# A nanobody against a helical surface of a Bacillus PH domain-containing protein

The surface this nanobody covers is helical, with aromatic and aliphatic side chains set among amides and charged groups. It belongs to a PH domain-containing protein from Bacillus, and the sequence used may be a single domain of that protein. All structures and changes in binding described here come from computer prediction, not from experiment.

Target sequence: MKAAESIETFKKWIAEIEESNERLQKKFEAVQKDFLQKNSRKEMLELIANEYAAEERDGFKAHFYYDNLAEEANELEKKYNQELRNYYKKSQYNNYLMNKLKEIIKIY

Starting nanobody (VHH): QVQLVESGGGLVQPGGRLRLSCAASGFTGPIVFMQWYRQSPGTERELVAAIPINGDFTDYGDSVKGRFTISRDNAKTTVYLEMNSLKPEDTATYYCSAWASARQYWGRGTQVTVSS

The predicted pose of the binder on its target:
Amino acid sequence: MKAAESIETFKKWIAEIEESNERLQKKFEAVQKDFLQKNSRKEMLELIANEYAAEERDGFKAHFYYDNLAEEANELEKKYNQELRNYYKKSQYNNYLMNKLKEIIKIY
Amino acid sequence: QVQLVESGGGLVQPGGRLRLSCAASGFTGPIVFMQWYRQSPGTERELVAAIPINGDFTDYGDSVKGRFTISRDNAKTTVYLEMNSLKPEDTATYYCSAWASARQYWGRGTQVTVSS
Repeated sequence: MKAAESIETFKKWIAEIEESNERLQKKFEAVQKDFLQKNSRKEMLELIANEYAAEERDGFKAHFYYDNLAEEANELEKKYNQELRNYYKKSQYNNYLMNKLKEIIKIY
Repeated sequence: QVQLVESGGGLVQPGGRLRLSCAASGFTGPIVFMQWYRQSPGTERELVAAIPINGDFTDYGDSVKGRFTISRDNAKTTVYLEMNSLKPEDTATYYCSAWASARQYWGRGTQVTVSS
């Protein structure tokens, strides 16, 4: 009878999937941090600029390189959304696989 | 302590509408996305809808596309499931779920029954 060996094999696979989820989260968090920092600065400059009279807003934005910041934030937003979709798909698949392995262990 | 609390379930006639709510609290790390699942006796739990807390997509199970809408409040602590054109096949326990800190969290579920 090899049920105990099979259970230990399934437990090892679950642990590997959990490690994969942790690596996925670290990768996603790095991209998320970059985007949120740049977008938060962009939004703050926009709020401050709106306190100025219209004829002074362009000068304020130019002084703080708002167009460059906004362009960078938009590119990071695209990267963030791509990585979020990837994180979602892979975490859902990993969760499905872990749940199937846990059900198999219960049968034993 | 992490909590996901569903509300809004009940008994409704075919063709009717319901709105489910799920309030999240007690999370120490950021939630990445929240989901609705459902399960009927004798079936596997299935994805109904998903929405990220920040981001530009939603996901729906094929059987509910066009009838159900997932949304979130501005504070990003509550998600909703707007259920229209309900069918007897939608009868199930509906579970809220959240992904945070590389883990999936579950609510207790709320019953939706579609019957004449």

Residues are numbered sequentially along each chain, without an antibody numbering scheme. The site draws on two stretches of the target, N21 to L36 and Y80 to K100, and the binder meets it with its three CDR loops and part of its framework. Each variant is compared with the parent sequence, meaning the best design up to that point. Every change is made in the binder.

## The CDR loops across the helical face

The first variant combines Q35D in CDR1 with G55F in CDR2. The binder's Q35 hydrogen bonds to target Q92, while G55 only grazes target Y80, N81 and L84. The pair is computed to be strongly unfavorable, and the model finds no reliable placement for the binder. Aspartate may be too short to reach Q92, or a ring may not fit where glycine was.

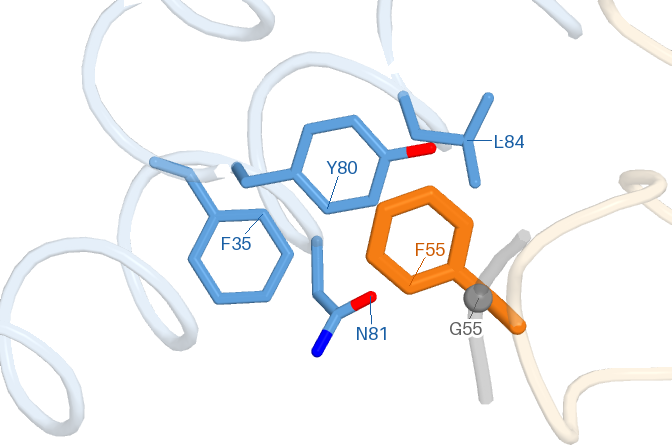
G55F near target F35, Y80, N81 and L84, overlaid on the parent's pose, with the old side chain gray, the new one orange and target residues blue. Only one of the repeated predictions is pictured each time, with dashes for its possible hydrogen bonds; the text counts only contacts that most of the models share.

Next, V32A accompanies G55W. V32, in CDR1, rests against target F28 and Y87, and G55 lies at the edge of target Y80, N81 and L84. This combination is also computed to be very unfavorable, with no dependable pose. Alanine offers the target's rings less surface, and tryptophan may crowd the CDR2 turn. The two effects cannot be separated.

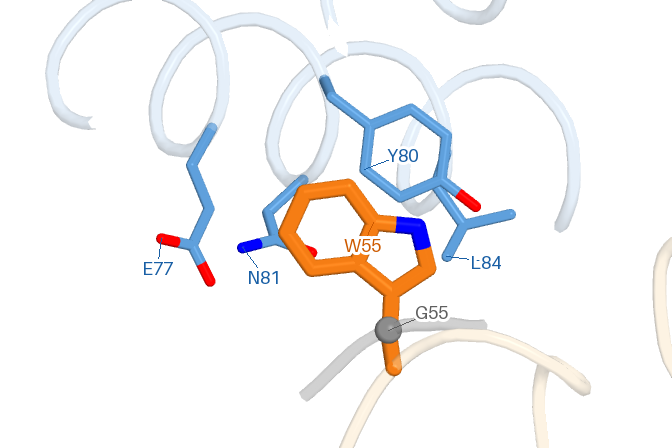
G55W overlaid on the parent's pose, with target E77, Y80, N81 and L84.

F33L and A102Q alter CDR1 and CDR3 together. The F33 ring lies against target Y87, Y88 and Q92. A102 nestles against target N21, E22 and Q25, and a backbone hydrogen bond links it to Q25. The result is computed to be unfavorable, and the binder's position becomes uncertain. Leucine is hydrophobic but lacks a flat aromatic face, and glutamine needs more room than alanine.

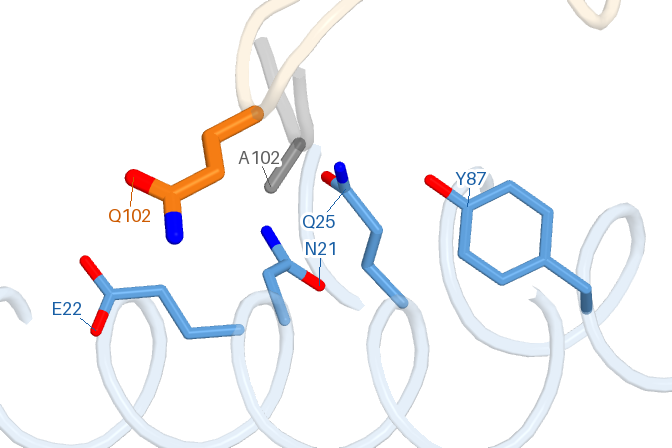
A102Q overlaid on the parent's pose, with target N21, E22, Q25 and Y87.

Another variant pairs D59E with A102R. D59, in CDR2, both touches and hydrogen bonds to target Y88, while A102 sits against target N21, E22 and Q25. Together the changes are computed to be highly unfavorable, leaving no trustworthy pose. Glutamate keeps the charge but carries it farther out, which could spoil the bond to Y88. Arginine might seem a natural partner for E22, yet may be too large for this spot.

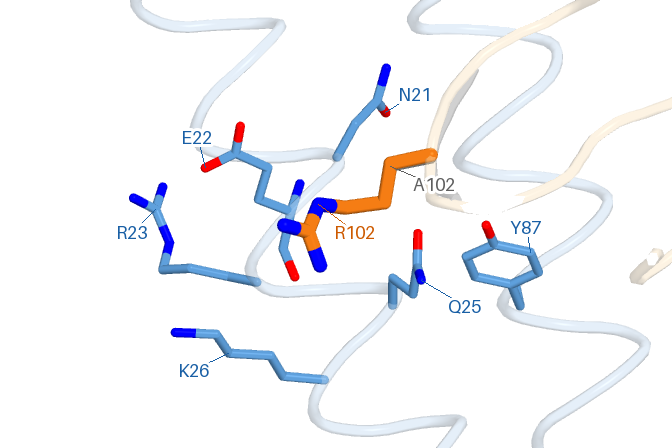
A102R overlaid on the parent's pose, with target N21, E22, R23, Q25, K26 and Y87.

D59E is then tried with F33Q. Both original residues contact target Y88, and F33 also reaches target Y87 and Q92. The variant is computed to be strongly unfavorable, and no clear binding arrangement emerges. Disturbing two neighbors of the same tyrosine may be costly, particularly when a polar amide replaces a ring. The starting design remains the parent sequence.

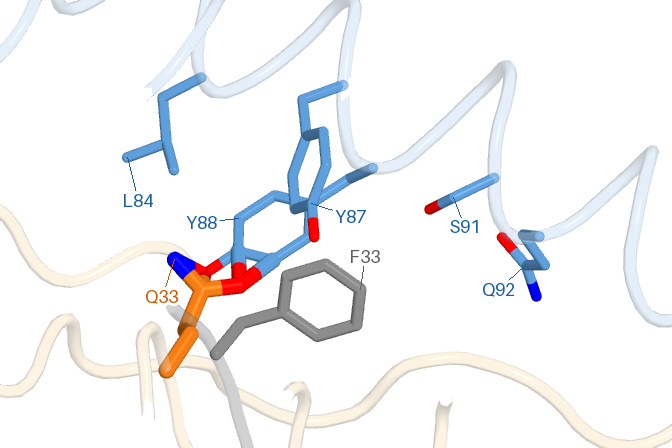
F33Q beside target L84, Y87, Y88, S91 and Q92.

## CDR3 and CDR1 near Q25 and Y87

S101N changes a CDR3 serine that only brushes target Q25. It is computed to be favorable, and N101 enters the parent sequence. The asparagine touches Q25 just as lightly, so the contacts do not explain the gain. An effect on the loop's shape is one possibility.

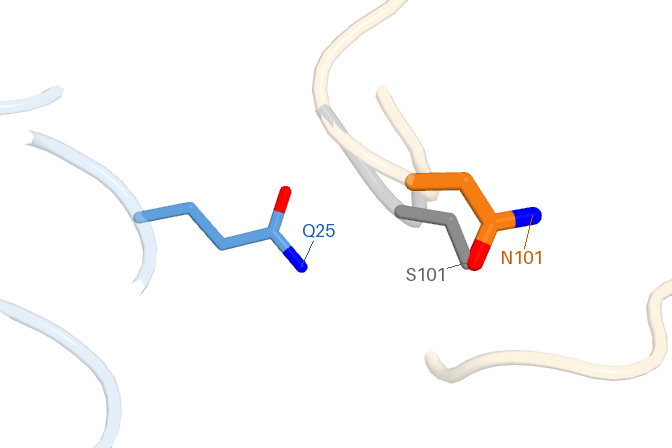
S101N beside target Q25.

F33S, made alone, replaces the ring that lies against target Y87, Y88 and Q92. The change is computed to be severely unfavorable, and the binder no longer docks convincingly. Here the loss can be assigned to position 33. A small polar side chain probably leaves the tyrosines without a packing partner, a reading consistent with the leucine and glutamine variants.

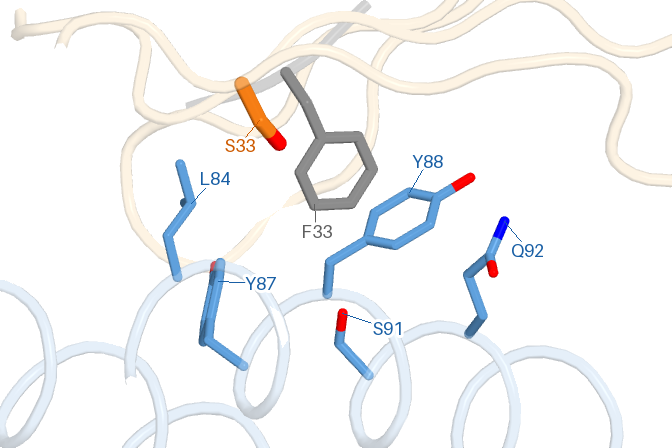
F33S beside target L84, Y87, Y88, S91 and Q92.

Q35W is combined with A102R, replacing the hydrogen bond partner of target Q92 and the small residue against target N21, E22 and Q25. This pairing is computed to be very unfavorable, with no credible pose. Both changes add considerable bulk, so crowding at either site is plausible.

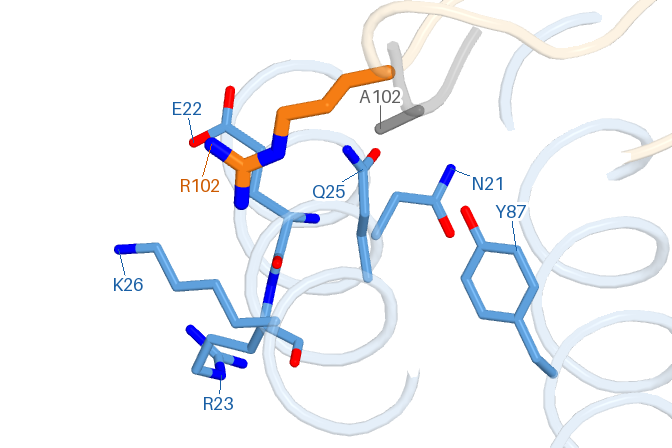
A102R from this variant overlaid on the parent's pose, with target N21, E22, R23, Q25, K26 and Y87.

V32F enlarges the CDR1 residue that contacts target F28 and Y87. On this parent sequence it is computed to be strongly unfavorable, and the model cannot place the binder with confidence. Aromatic neighbors often suit phenylalanine, but the surrounding side chains and loops may not accommodate it as they stand.

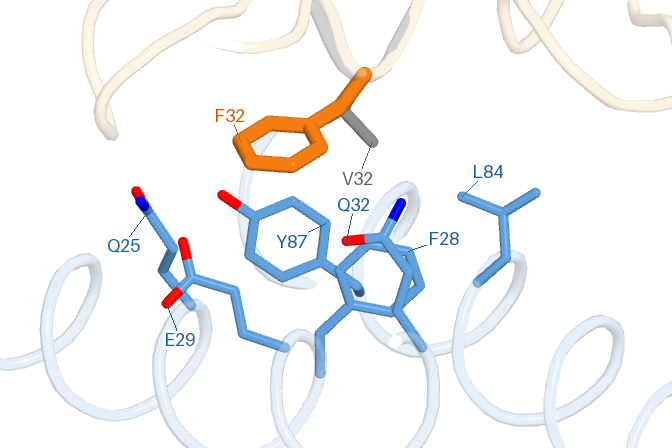
V32F overlaid on the parent's pose, with target Q25, F28, E29, Q32, L84 and Y87.

## CDR2 along Y80, N81 and L84

N54T changes a residue that lies against target Y80 and shares a backbone hydrogen bond with it. The substitution is computed to be highly unfavorable. Threonine still touches Y80 and hydrogen bonds to it, though no longer through the backbone. Farther away, binder F33 loses contact with target Q92, and binder W99 loses its packing and hydrogen bond with target Y87. A small rearrangement in CDR2 may therefore unsettle the other loops.

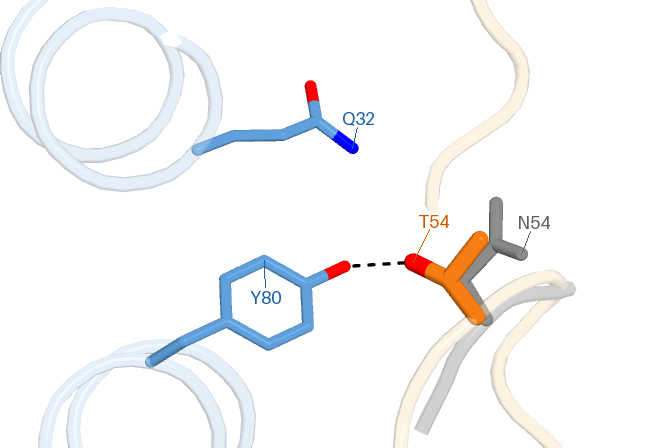
N54T beside target Q32 and Y80.

N54D and G55D put adjacent acids where the binder meets target Y80 and skims N81 and L84. The outcome is computed to be very unfavorable, without a reliable pose. With binder D56 next in line, three consecutive carboxylates may repel one another and poorly match the nonpolar surfaces of Y80 and L84. Losing glycine's backbone freedom could also matter.

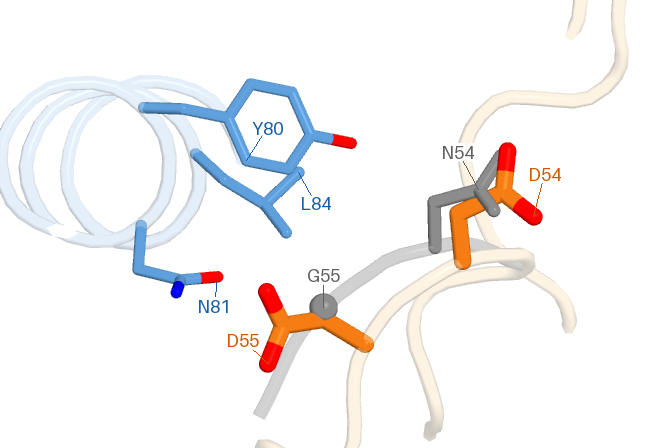
N54D and G55D overlaid on the parent's pose, with target Y80, N81 and L84.

D56E comes with A102G. In the parent sequence, D56 lies against target N81, makes backbone and side-chain hydrogen bonds with it, and forms a salt bridge with target R85. A102 contacts target N21, E22 and Q25. The two changes are computed to be strongly unfavorable, and the binder shifts. E56 makes only glancing contact with N81 and R85, as G102 does with target Q25 and Y87. The longer acid may be out of register, while glycine removes a methyl group and can loosen the loop.

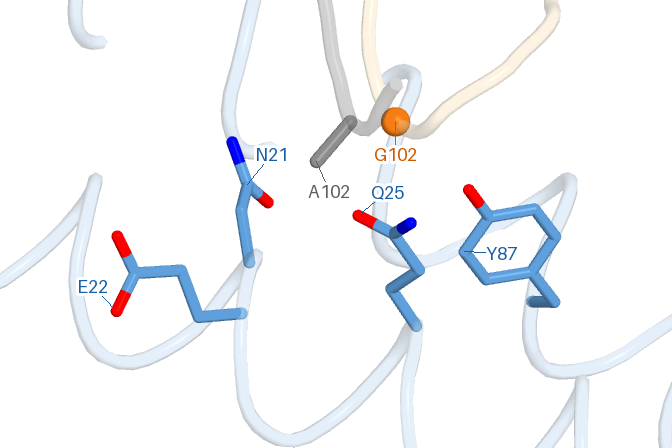
A102G beside target N21, E22, Q25 and Y87.

P30T and N54I are introduced together. P30, in CDR1, has no consistent target contact, and N54 has its packing and backbone hydrogen bond with target Y80. The pair is computed to be favorable, and both changes join the parent sequence.

I54 keeps those Y80 interactions and also reaches target L36, while T30 lightly touches target Q32. Binder E44 is no longer close to the like charge of target E103. However, binder D56 now lies near target E77, another acid, and stops packing against N81. Isoleucine may suit position 54 because it extends the nonpolar contact while preserving the backbone bond, which threonine did not do. Removing proline could also help CDR1, so neither change earns sole credit.

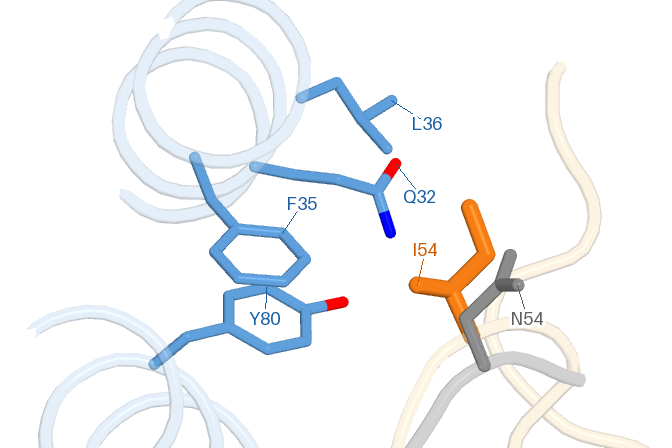
N54I beside target Q32, F35, L36 and Y80.

P52F replaces the CDR2 proline that rests on target L84. It is computed to be sharply unfavorable. The new ring touches both L84 and target Y88, but binder F57 loses L84, binder D56 loses a hydrogen bond to N81, and binder W99 loses its bond to Y87. Binder E44 also returns to the vicinity of target E103. The larger residue appears to gain contact at its neighbors' expense, and it lacks proline's restraint on the backbone.

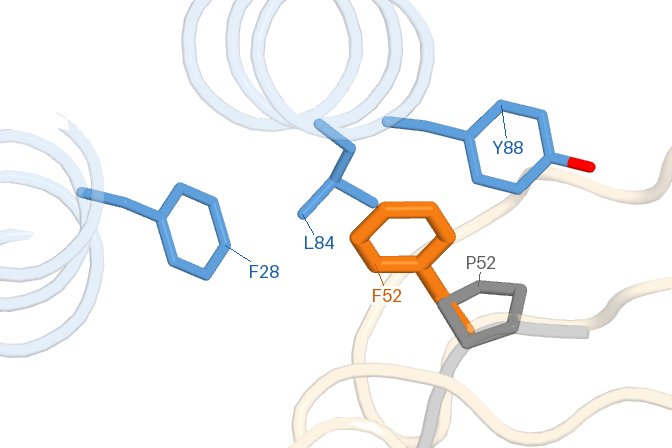
P52F beside target F28, L84 and Y88.

## The surface from F28 to N95 and its margins

Q35I is paired with W99Y. Q35 hydrogen bonds to target Q92, while W99, in CDR3, lies against target Y87, S91 and N95 and hydrogen bonds to Y87. This variant is computed to be strongly unfavorable, and its pose is unresolved. Isoleucine cannot make the side-chain bond to Q92, and tyrosine presents its polar group differently from tryptophan. Either could contribute.

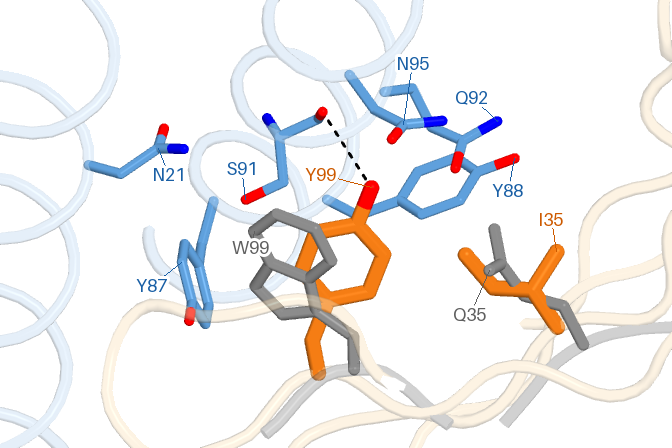
W99Y and Q35I beside target N21, Y87, Y88, S91, Q92 and N95.

V32F is now combined with W99Q. Both original residues touch target Y87, with V32 also contacting target F28 and W99 also contacting target S91 and N95. The combination is computed to be favorable and becomes the new parent sequence.

F32 spreads across target Q25, F28, E29, Q32 and Y87, while Q99 hydrogen bonds to N95. Binder Y37 regains a hydrogen bond to target Q92 that the starting design had, and N101 gains a backbone bond to Q25. Binder D56 is no longer near target E77. In exchange, F33 loses contact with Q92, and A102 stops packing against Q25.

V32F alone was strongly unfavorable earlier, so its effect evidently depends on context. Removing the bulky tryptophan may let the new ring settle beside Y87. The parent has also acquired T30 and I54 since then, and W99Q is not tested alone, so this explanation remains an inference.

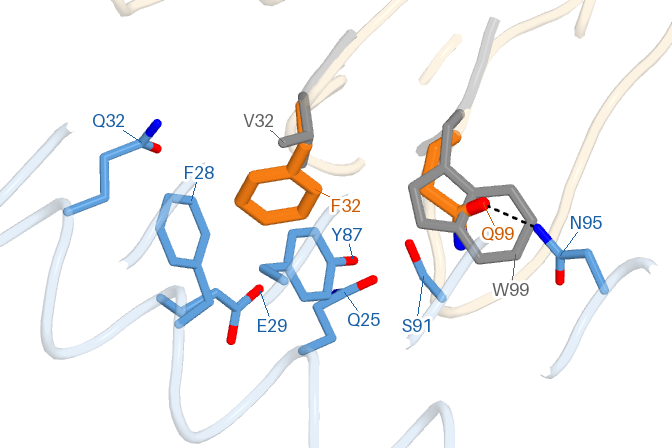
V32F and W99Q beside target Q25, F28, E29, Q32, Y87, S91 and N95.

F32Y and D59R change the ring spanning target Q25, F28, E29, Q32 and Y87 and the acid bonded to target Y88. Together they are computed to be very unfavorable. Y32 gains a hydrogen bond to E29 but loses Q32, and R59 touches Y88 without bonding to it. Binder Q104 gains a bond to target N99, while the backbone bonds from D56 to N81 and from N101 to Q25 disappear. The new hydrogen bonds apparently do not repay these losses, though either change could be responsible.

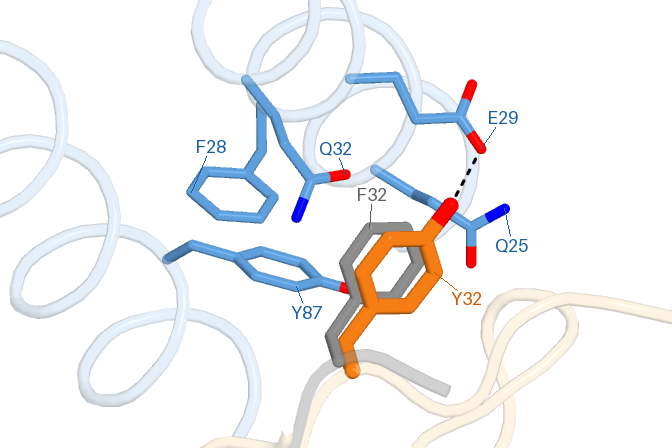
F32Y beside target Q25, F28, E29, Q32 and Y87.

T30I alters a residue that only skims target Q32. It is computed to be essentially neutral, and the parent sequence keeps threonine. Isoleucine makes the same slight contact, suggesting that the hydroxyl matters little at this margin.

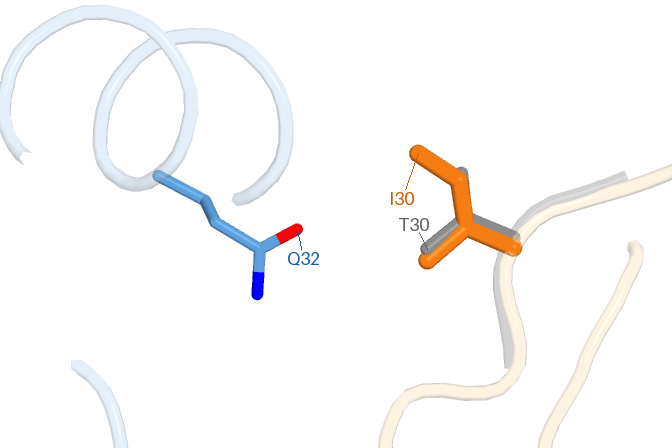
T30I beside target Q32.

P52E puts an acid in place of the proline on target L84. The change is computed to be unfavorable. E52 retains L84 and adds a hydrogen bond to target Y80, but binder I54 loses its backbone bond to that tyrosine. Binder F32 also loses target Q32, and binder Q35 loses its bond to target Q92. As with phenylalanine, a local gain comes with losses elsewhere, suggesting that compact, rigid proline helps position the loop.

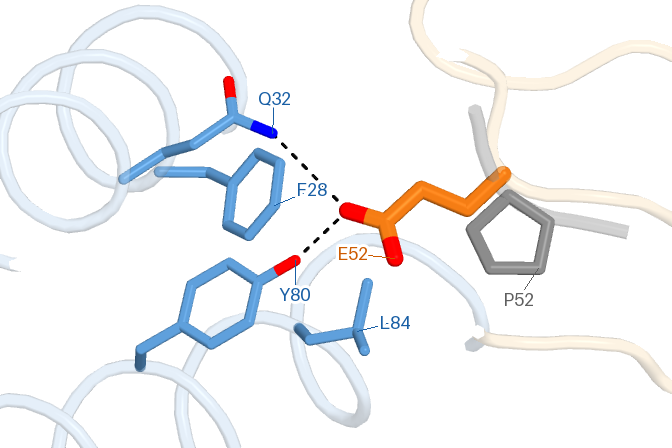
P52E beside target F28, Q32, Y80 and L84.

## What this target wants from a binder

The best design carries P30T, V32F, N54I, W99Q and S101N. Its binding is computed to be far more favorable than that of the starting design, although the modelled interface is only moderately certain.

Final sequence: QVQLVESGGGLVQPGGRLRLSCAASGFTGTIFFMQWYRQSPGTERELVAAIPIIGDFTDYGDSVKGRFTISRDNAKTTVYLEMNSLKPEDTATYYCSAQANARQYWGRGTQVTVSS

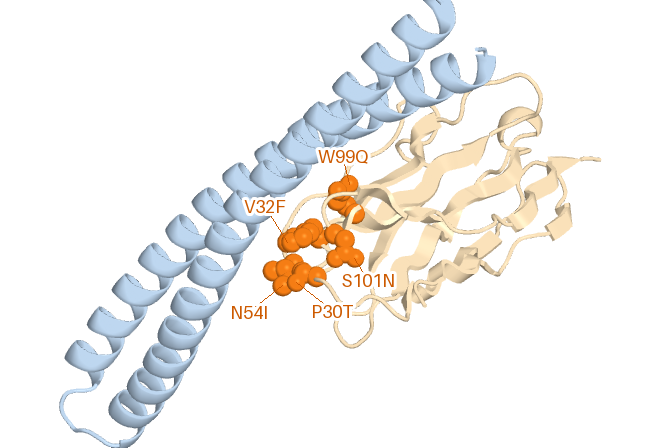
The final complex, with the target pale blue, the binder pale orange and side chains that differ from the start shown as orange spheres.

The predictions favor a nonpolar center fitted to the target's aromatic and aliphatic residues. Binder F33 lies against target Y87 and Y88, A50 against Y88, P52 against L84, and F57 against L84, R85 and Y88. Single changes support keeping the ring at 33 and proline at 52. Isoleucine at 54, adopted with T30, covers target L36 and Y80. Phenylalanine at 32 covers F28 and its neighbors, but is favored only in the background containing Q99, T30 and I54.

Around this center, the predictions favor polar partners of suitable length. Binder Q35 and Y37 bond to target Q92, D59 to Y88, and Q99 to N95, while E44 forms a salt bridge with K100. Backbone hydrogen bonds link binder I54 to target Y80, D56 to N81, and both N101 and A102 to Q25. Asparagine is preferred to serine at 101, and position 30 accepts threonine or isoleucine.

The predictions argue against swapping the ring at 33 for a small polar group, placing threonine at 54, or putting a bulky or charged residue at 52. They also suggest keeping Q35, G55, D56, D59 and A102, although these were changed only in pairs. Above all, they disfavor a new contact that costs the binder its established packing and hydrogen bonds elsewhere on the helices.